# Editing a nanobody against the protease Prp

A glutamate on a helix of Prp, a ribosomal processing cysteine protease from the Terrabacteria group, is the most distinctive residue of this site: the starting nanobody's CDR2 loop holds it with both backbone and side-chain hydrogen bonds. Nearby, CDR1 and CDR3 cover a target phenylalanine and an adjacent strand.

Target sequence: MIQIRIREVDGHFIGLHFSGHAGSDEPGRDLICAAISSIAFGTLNALETMKPQQKLSVEENEIDIEVLNPDQVTDTILRTAYIQCETVRDQNQEFIQIKKEKVK

Starting nanobody: QVQLAETGGGLVQPGGARTLSCAASESTSRMVISGWYRQAPGKPRELVAEIFGRGSTKYGDSLKGRFTISRDNAANTVNLQMNNLAPEDTALYYCNAKKLEFGSIYNYWGQGTQVTVSS

A model of the two together, with the target as the first chain:
């Protein structure tokens, strides 16, 4: 199962975390993993291009994005990623869990 | 399969400089992350520097701005400029690249190049 966690402070998205594996097919053939990873790396690339110097981490089964300087642009990028992840999850609910977490 | 080859290691005097180069068998623009790690004897492998696909960089905490990572797309290399080298920088330096294929992240490692800082 893919775990997707959104971190929120005062109504602003400040973090996005991806972990796990869908398990819908073999590695390299898993369309759900391909869809979610495309959203994740598209978001990384958007932040690099438009609002560089955010905290990014990529490991084999884990991607983390932390916004260090939140503004309307970073918030829009992360909210778009969230909506895209929900779009994939809505037809694949057994493989994807999305949680929004309020942090301090 | 991505093959990575490091060059530029060797013996360096304290305070010296050295550039490490990592050549890839595929275009470095196809790697989502390229980087350098190092391992000194008896210590765990540690991050030296990473460069992301759009040019963002990340450095290990102990480097104090002495090291710079860059990508040369024309040469298809990822380079590490090391300045003001000290004995604690003695290690085996490894090139690393991460590639995304069909939803999976694949890690590739070079064989390593030794940098030895001695008086």
């Amino acid at each position: 199962m893919i775990q997707i966690r959104i971190r929120e402070v005062d109504g602003h998205f400040i973090g996005l975390h991806f972990s796990g594996h869908a398990g819908s097919d073999e590695p390299g053939r898993d369309l759900i993993c391909a869809a979610i990873s495309s959203i994740a790396f598209g978001t990384l690339n958007a932040l690099e291009t438009m609002k560089p110097q955010q905290k990014l981490s990529v490991e084999e089964n884990e991607i983390d994005i932390e916004v260090l300087n939140p503004d309307q642009v970073t918030d829009t990028i992360l909210r778009t990623a969230y909506i895209q992840c929900e779009t994939v999850r809505d037809q694949n609910q057994e493989f994807i869990q999305i949680k929004k977490e309020k942090v301090k | 399969q991505v093959q990575l080859a490091e060059t530029g290691g060797g013996l360096v005097q304290p305070g010296g400089a050295r550039t490490l180069s990592c050549a890839a068998s595929e275009s470095t623009s196809r790697m989502v992350i390229s980087g350098w790690y190092r391992q000194a004897p008896g210590k765990p492998r540690e991050l030296v520097a990473e460069i992301f696909g759009r040019g963002s960089t990340k450095y290990g905490d102990s480097l104090k701005g002495r090291f710079t990572i860059s990508r040369d797309n024309a040469a298809n290399t990822v380079n590490l400029q090391m300045n003001n080298l000290a004995p604690e920088d003695t290690a085996l330096y490894y090139c690393n690249a991460k590639k995304l294929e069909f939803g999976s992240i694949y890690n590739y490692w070079g064989q390593g190049t030794q940098v030895t800082v001695s008086s």

Every structure here is computed rather than measured, as is every gain, loss or tie. Numbering is sequential along each chain, with no antibody scheme. Each step edits the parent, meaning the best binder so far.

## 1. F52N, I105H, N107H

Binder Phe52 rests on target Glu48 and Leu56. Binder Ile105 covers target Phe41, Glu60 and Ile63, while binder Asn107 grazes that glutamate. Carrying these edits, the binder forms a predicted interaction far weaker than the parent's. No reliable bound structure emerges, perhaps because hydrophobic contacts in both loops turn polar at once.

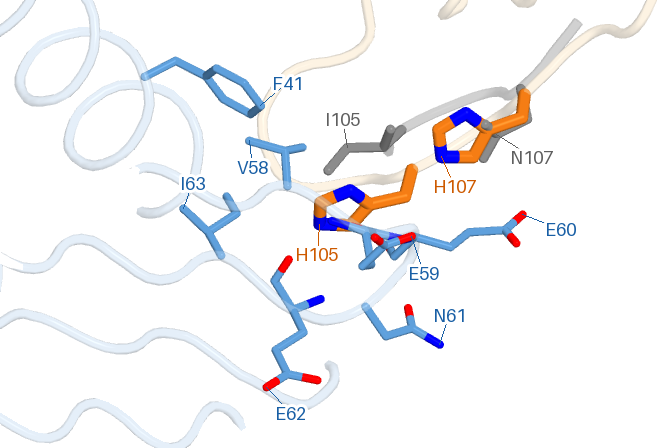
I105H and N107H, overlaid on the parent's pose near target Phe41, Glu60 and Ile63, with old side chains gray, new ones orange and target residues blue. The close-ups each come from a single predicted structure, whose polar contacts are dashed; the text counts only contacts that most of the models share.

## 2. R54Y, S56T, S104R

Binder Arg54 lies against target Asn45 and Glu48, and its backbone hydrogen-bonds to the glutamate, as does binder Ser56. Binder Ser104 hardly reaches target Pro27 and Gly28. Honestly, this mutant looks like an improvement in the prediction, and it becomes the parent.

Tyr54 extends its packing to target Thr49, and Thr56 keeps the serine's bonds. Arg104 hydrogen-bonds to target His21 and lies along it and Pro27, while binder Leu100 picks up target Ser37. Wider coverage of helix and loop probably helps, though no edit is isolated.

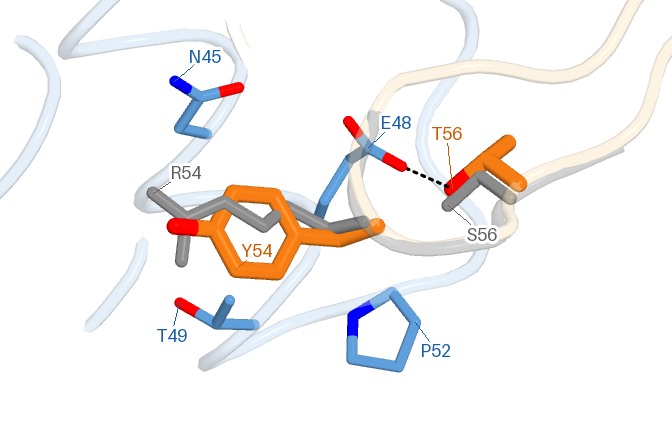
R54Y and S56T beside target Asn45, Glu48 and Thr49.

## 3. Y54R, T56S, F102G

Binder Tyr54 and Thr56, both bonded to target Glu48, revert, and binder Phe102 gives up the ring that rests on target Gly28. Assessed by computation, the binder badly underperforms the parent.

Arg54 packs only against target Asn45, and the backbone bonds from binder positions 54 to 56 to target Glu48 disappear. Gly102 makes little contact. The starting design had those bonds with Arg54 and Ser56, so the reversions may not be the whole cause.

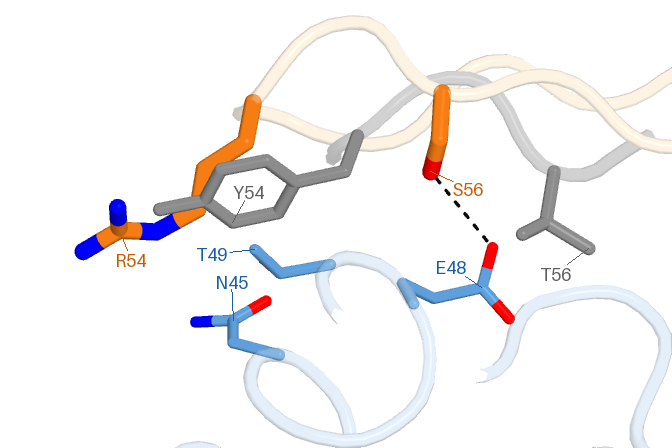
Y54R and T56S with target Asn45, Glu48 and Thr49.

## 4. Y54F, T56G, G103E

Binder Tyr54 and Thr56 grip target Glu48, while binder Gly103 skims target Cys33, Ala34 and Ser37. With these edits in place, predicted binding is far weaker than for the parent. The binder cannot be placed with confidence. Glycine may loosen CDR2 while removing the threonine's hydroxyl, and the new glutamate may fit poorly against the helix.

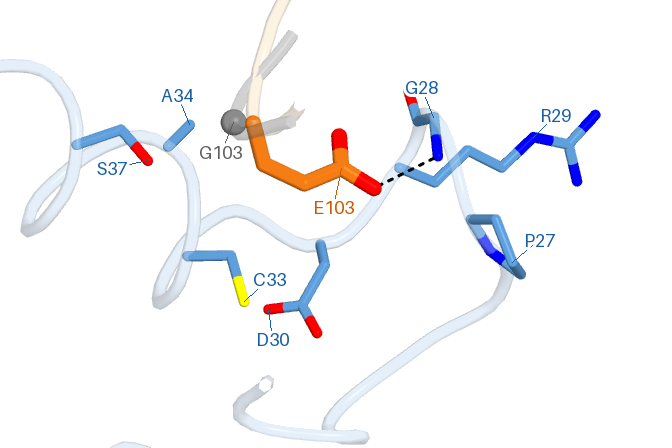
G103E near target Asp30, Cys33, Ala34 and Ser37.

## 5. T56W, G103K, I105Y

Binder Thr56 bonds to target Glu48, binder Gly103 brushes the helix, and binder Ile105 sits among target Phe41, Val58, Glu60 and Ile63. Incorporating these edits is expected to reduce affinity sharply. The model finds no convincing complex. Every replacement is larger, so crowding is a plausible cause.

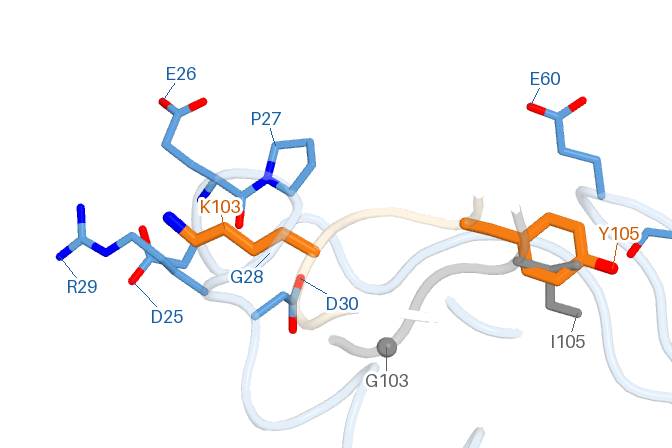
I105Y and G103K, overlaid on the parent's pose near target Pro27, Gly28, Glu59 and Glu60.

## 6. F52Y, Y54N, L100S

Binder Phe52 and Tyr54 both lean on target Glu48, and binder Leu100 meets target Ser37 and Phe41. Carrying these edits, the binder forms a much weaker modelled interaction than the parent does. Its placement is uncertain, but the shift toward polar side chains probably costs packing along the helix.

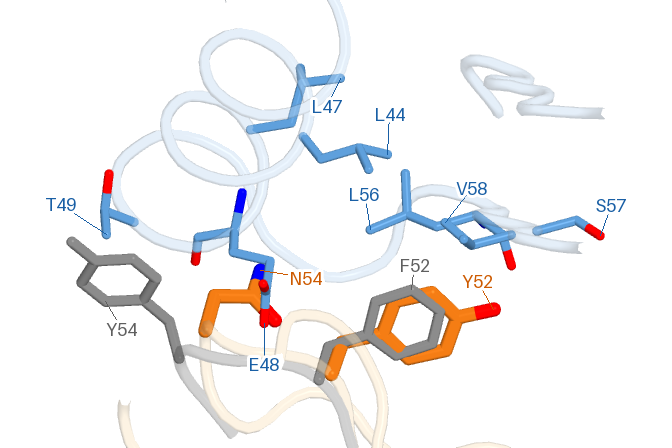
F52Y and Y54N, overlaid on the parent's pose by target Leu44, Glu48, Thr49 and Leu56.

## 7. I33V, I105V, N107S

Binder Ile33 and Ile105 share target Phe41 and Val58, with Ile105 also reaching target Glu60 and Ile63. Binder Asn107 only grazes target Glu60. Honestly, the modelled mutant looks like an improvement, and it is the new parent.

Val33 lets go of target Phe41 and Val105 of target Ile63, but Ser107 now packs against target Glu60 and forms a backbone hydrogen bond to it. Binder Phe52 trades target Glu48 for Val58, and binder Thr56 gains target Leu56. Smaller side chains may let the binder settle against the strand, even though binder Glu50 approaches the like-charged target Glu59.

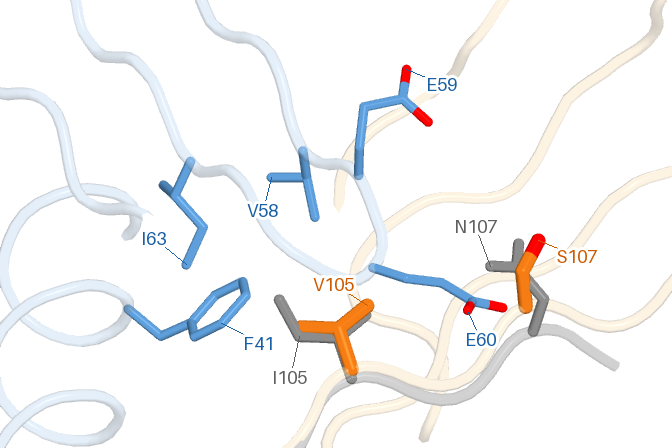
I105V and N107S with target Phe41, Val58, Glu60 and Ile63.

## 8. T56L, K58N, V105Y

Binder Thr56 bonds to target Glu48, binder Lys58 bonds to the backbone of target Leu56, and binder Val105 touches target Phe41, Val58 and Glu60. Assessed in the model, the binder falls far below the parent. No dependable pose results. Leucine cannot supply a side-chain hydrogen bond, asparagine may be too short, and tyrosine may overfill the valine's space.

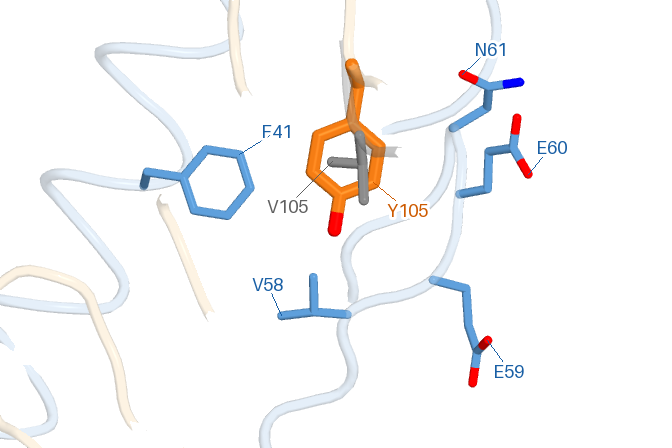
V105Y beside target Phe41, Val58 and Glu60.

## 9. T28V, V32I, F102G

Binder Thr28 has no lasting target contact, binder Val32 touches target Phe41, and binder Phe102 covers target Gly28. With these edits in place, computed binding is weaker than for the parent.

Ile32 adds target Val58, and binder Glu50 is no longer near target Glu59, but Gly102 scarcely meets the loop. Losing the ring may outweigh those gains, which would agree with step 3.

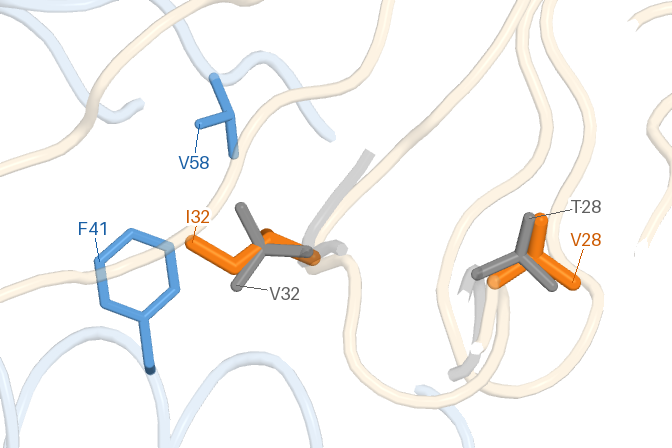
V32I and T28V, shown with target Phe41 and Val58.

## 10. T28I, S34T, G53R

Binder Thr28 and Ser34 make no persistent contact with the target, and binder Gly53 just brushes target Glu48. Incorporating these edits is predicted to boost affinity, so they carry forward.

The new residues touch the target no more than the old ones did. The like-charge approach of binder Glu50 to target Glu59 disappears, but that also happens in step 9, so the contacts do not clearly explain the gain.

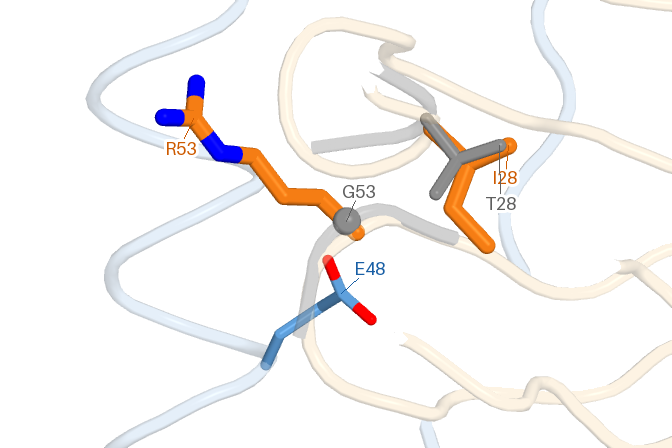
G53R and T28I, shown with target Glu48.

## 11. F52M, K98R, S107G

Binder Phe52 now lies on target Leu44, Leu56 and Val58. Binder Lys98 runs along target Val58 and Glu59, and binder Ser107 holds target Glu60. Carrying these edits, the binder forms a weaker predicted interaction than the parent does.

Arg98 gains a salt bridge to target Glu59 and a bond to the backbone of target Val58. However, Met52 loses target Leu44 and Val58, Gly107 keeps only its backbone bond, and binder Glu50 again nears target Glu59. The new polar contacts apparently cannot repay these costs.

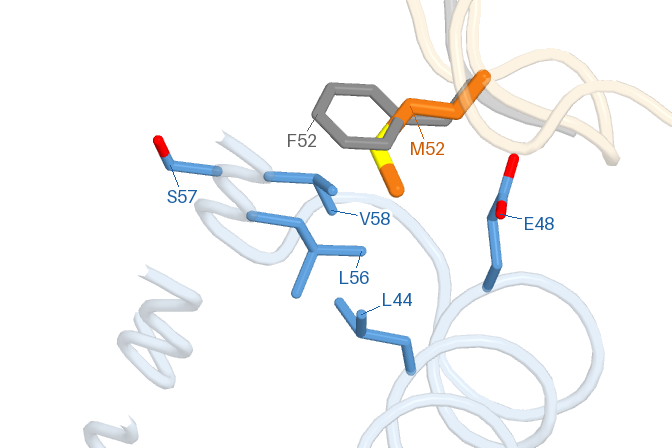
F52M among target Leu44, Glu48, Leu56 and Val58.

## 12. F52L, K98R, Y106R

Binder Phe52 and Lys98 start from the same contacts, and binder Tyr106 lightly touches target Pro27 and Glu60. Honestly, this mutant looks like a step backward in the prediction.

Arg98 repeats its salt bridge, Arg106 adds little, and the like-charge approach returns. Leu52, like methionine, meets only target Glu48 and Leu56. This patch may need an aromatic ring, although K98R appears in both variants and could share the blame.

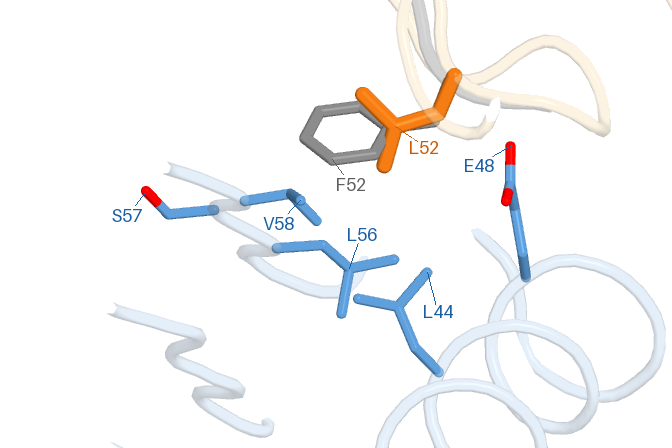
F52L among target Leu44, Glu48, Leu56 and Val58.

## 13. V32A, R53N, Y54A

Binder Val32 touches target Phe41, binder Arg53 grazes target Glu48, and binder Tyr54 spans target Asn45, Glu48 and Thr49. Assessed computationally, the binder underperforms the parent by a wide margin.

Ala32 and Asn53 keep the earlier contacts. Ala54 still holds target Glu48 but loses Asn45 and Thr49, suggesting that the tyrosine's coverage of the helix matters beyond its backbone bond.

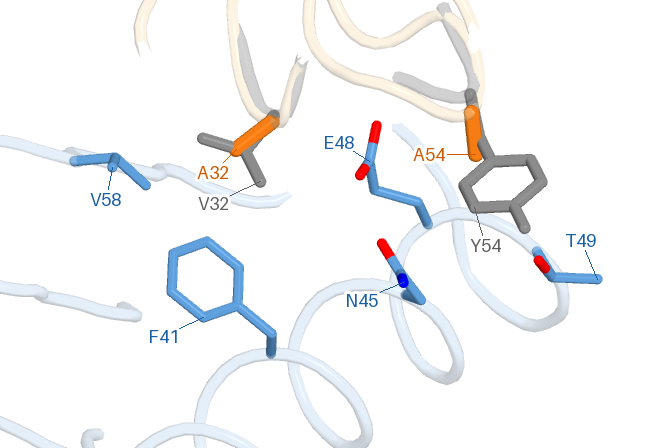
Y54A and V32A with target Phe41, Asn45, Glu48 and Thr49.

## 14. Y54Q, R104T, V105H

Binder Tyr54 covers the helix, binder Arg104 engages target His21 and Pro27, and binder Val105 meets target Phe41, Val58 and Glu60. With these edits in place, modelled binding is much weaker than for the parent.

Gln54 retains only target Glu48, and Thr104 loses the arginine's contacts. His105 bonds to the backbone of target Glu59 and Glu60, but leaves Val58, and binder Ser107 loses its hold. New hydrogen bonds, including one from binder Gly103 to target Ser37, seem a poor exchange for the lost packing.

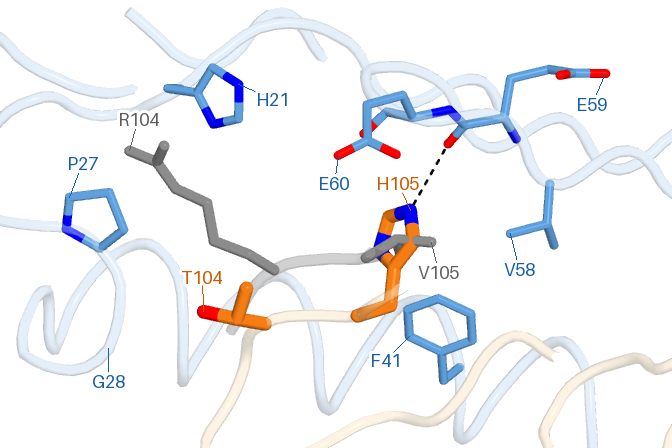
V105H and R104T near target His21, Pro27, Phe41 and Glu60.

## 15. G55Y, G103N, Y106H

Binder Gly55 bonds through its backbone to target Glu48, while binder Gly103 and Tyr106 make only glancing contacts. Incorporating these edits is expected to leave affinity about the same, and the parent stays.

Tyr55 loses the backbone bond, Asn103 settles against target Ala34 and Ser37, and His106 remains peripheral. Gains and losses may cancel.

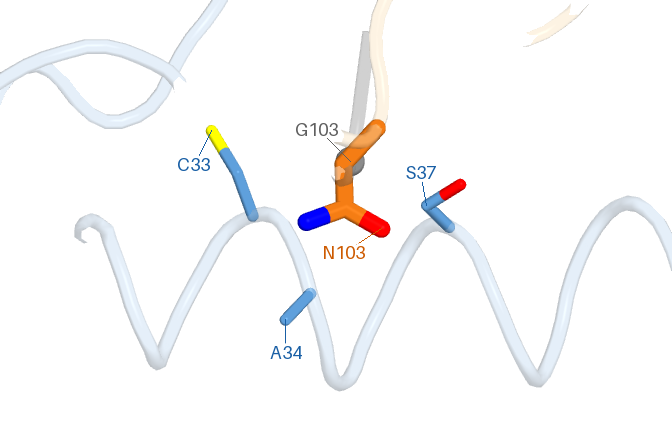
G103N beside target Cys33, Ala34 and Ser37.

## 16. V32L, R53Y, R104K

Binder Val32 rests on target Phe41, binder Arg53 skims target Glu48, and binder Arg104 holds target His21 and Pro27. Carrying these edits, the binder forms a computed interaction far weaker than the parent's. There is no trustworthy structure to inspect. Lysine keeps the charge but lacks arginine's flat, hydrogen-bonding head, which may matter, as may the altered shapes at the other positions.

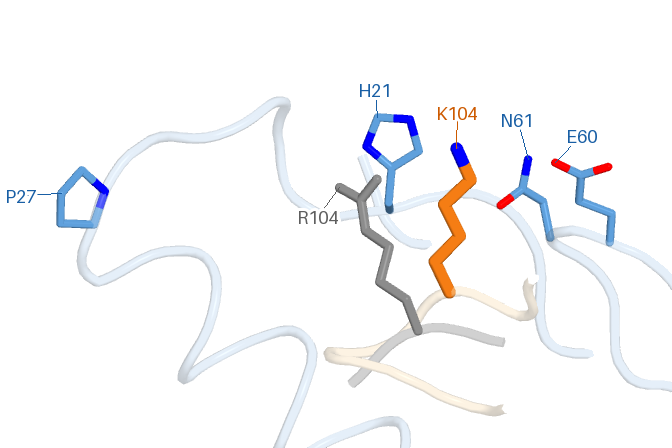
R104K near target His21, Pro27 and Glu60.

## 17. V32I, T56K, V105H

Binder Val32 and Val105 both contact target Phe41, and binder Thr56 bonds to target Glu48. Honestly, the predicted mutant looks like a long step backward. Its binding geometry is unresolved. Lysine complements the glutamate's charge but may be too long to replace threonine's close fit, and V105H also features in the loss at step 14.

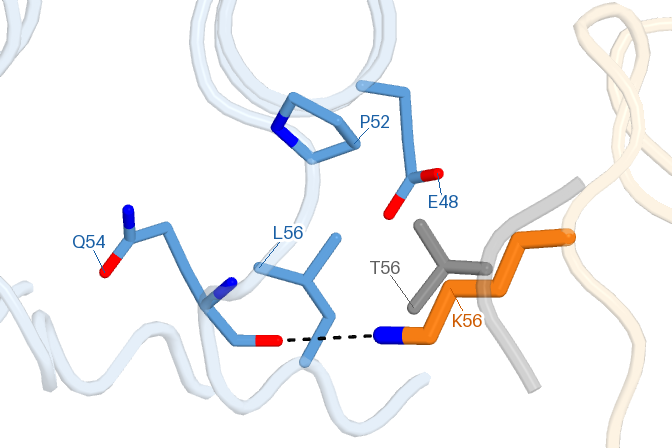
T56K with target Glu48, Gln54 and Leu56.

## 18. V33F, T56K, G103M

Binder Val33 touches target Val58, binder Thr56 sits against target Glu48 and Leu56, and binder Gly103 brushes the helix. Assessed in the model, the binder performs far worse than the parent and finds no clear seat on the target. Added bulk and the missing threonine hydroxyl are both plausible causes.

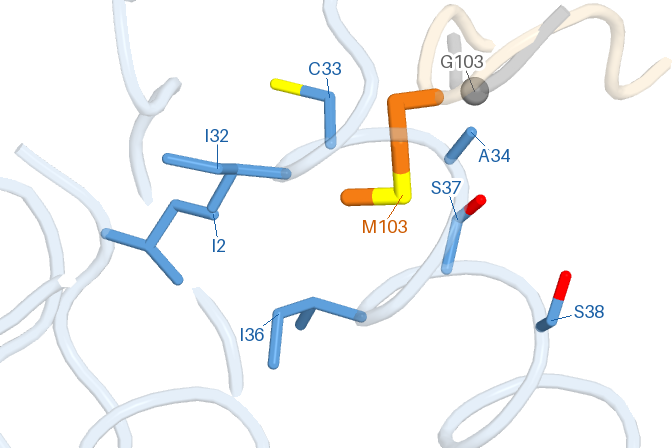
G103M, overlaid on the parent's pose near target Cys33, Ala34 and Ser37.

## 19. F52K, K58L, V105N

Binder Phe52 and Val105 cover the hydrophobic surface around target Val58, and binder Lys58 bonds to the backbone of target Leu56. With these edits in place, predicted binding is far weaker than for the parent. No credible complex forms in the model, probably because polar groups face that surface while leucine cannot make the lysine's bond.

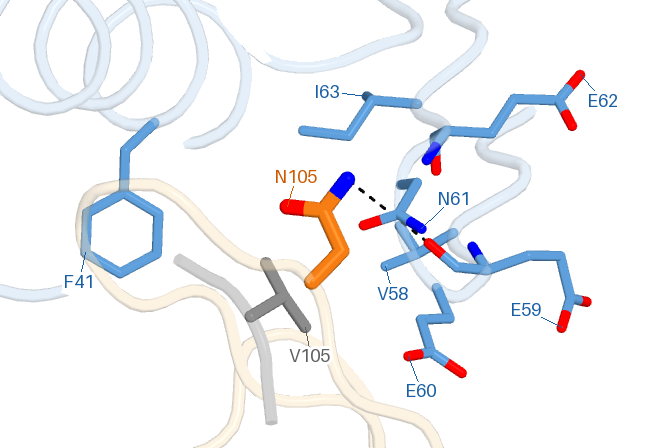
V105N beside target Phe41, Val58, Glu60 and Ile63.

## The resulting design

The best design comes from step 10 and is predicted to bind far better than the start. It carries T28I, I33V, S34T, G53R, R54Y, S56T, S104R, I105V and N107S.

Final sequence: QVQLAETGGGLVQPGGARTLSCAASESISRMVVTGWYRQAPGKPRELVAEIFRYGTTKYGDSLKGRFTISRDNAANTVNLQMNNLAPEDTALYYCNAKKLEFGRVYSYWGQGTQVTVSS

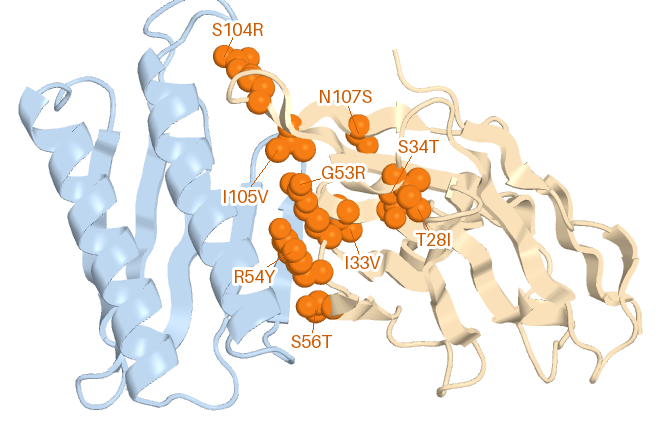
The whole final complex, with the target pale blue, the binder pale orange and side chains that differ from the start as orange spheres.

## What this target wants

Because the edits come in groups, preferences at single positions are inferences. Around target Glu48, the predictions favor backbone hydrogen bonds from CDR2, a small hydroxyl side chain at binder position 56, and binder Tyr54 lying across target Asn45 and Thr49. They also favor binder Phe52 on target Leu44, Leu56 and Val58, with binder Lys58 reaching the strand's backbone.

Over target Phe41 and Val58, they favor aliphatic packing from binder Val32, Val33, Leu100 and Val105, alongside binder Lys98. At the edges, they favor binder Ser107 against target Glu60, binder Phe102 on target Gly28, and binder Arg104 along target His21 and Pro27.

The predictions disfavor designs with bulky or polar residues at binder position 105, large side chains at 56, or no ring at 52, 54 or 102. In these models, an added salt bridge or hydrogen bond does not improve a design that gives up packing at the same time.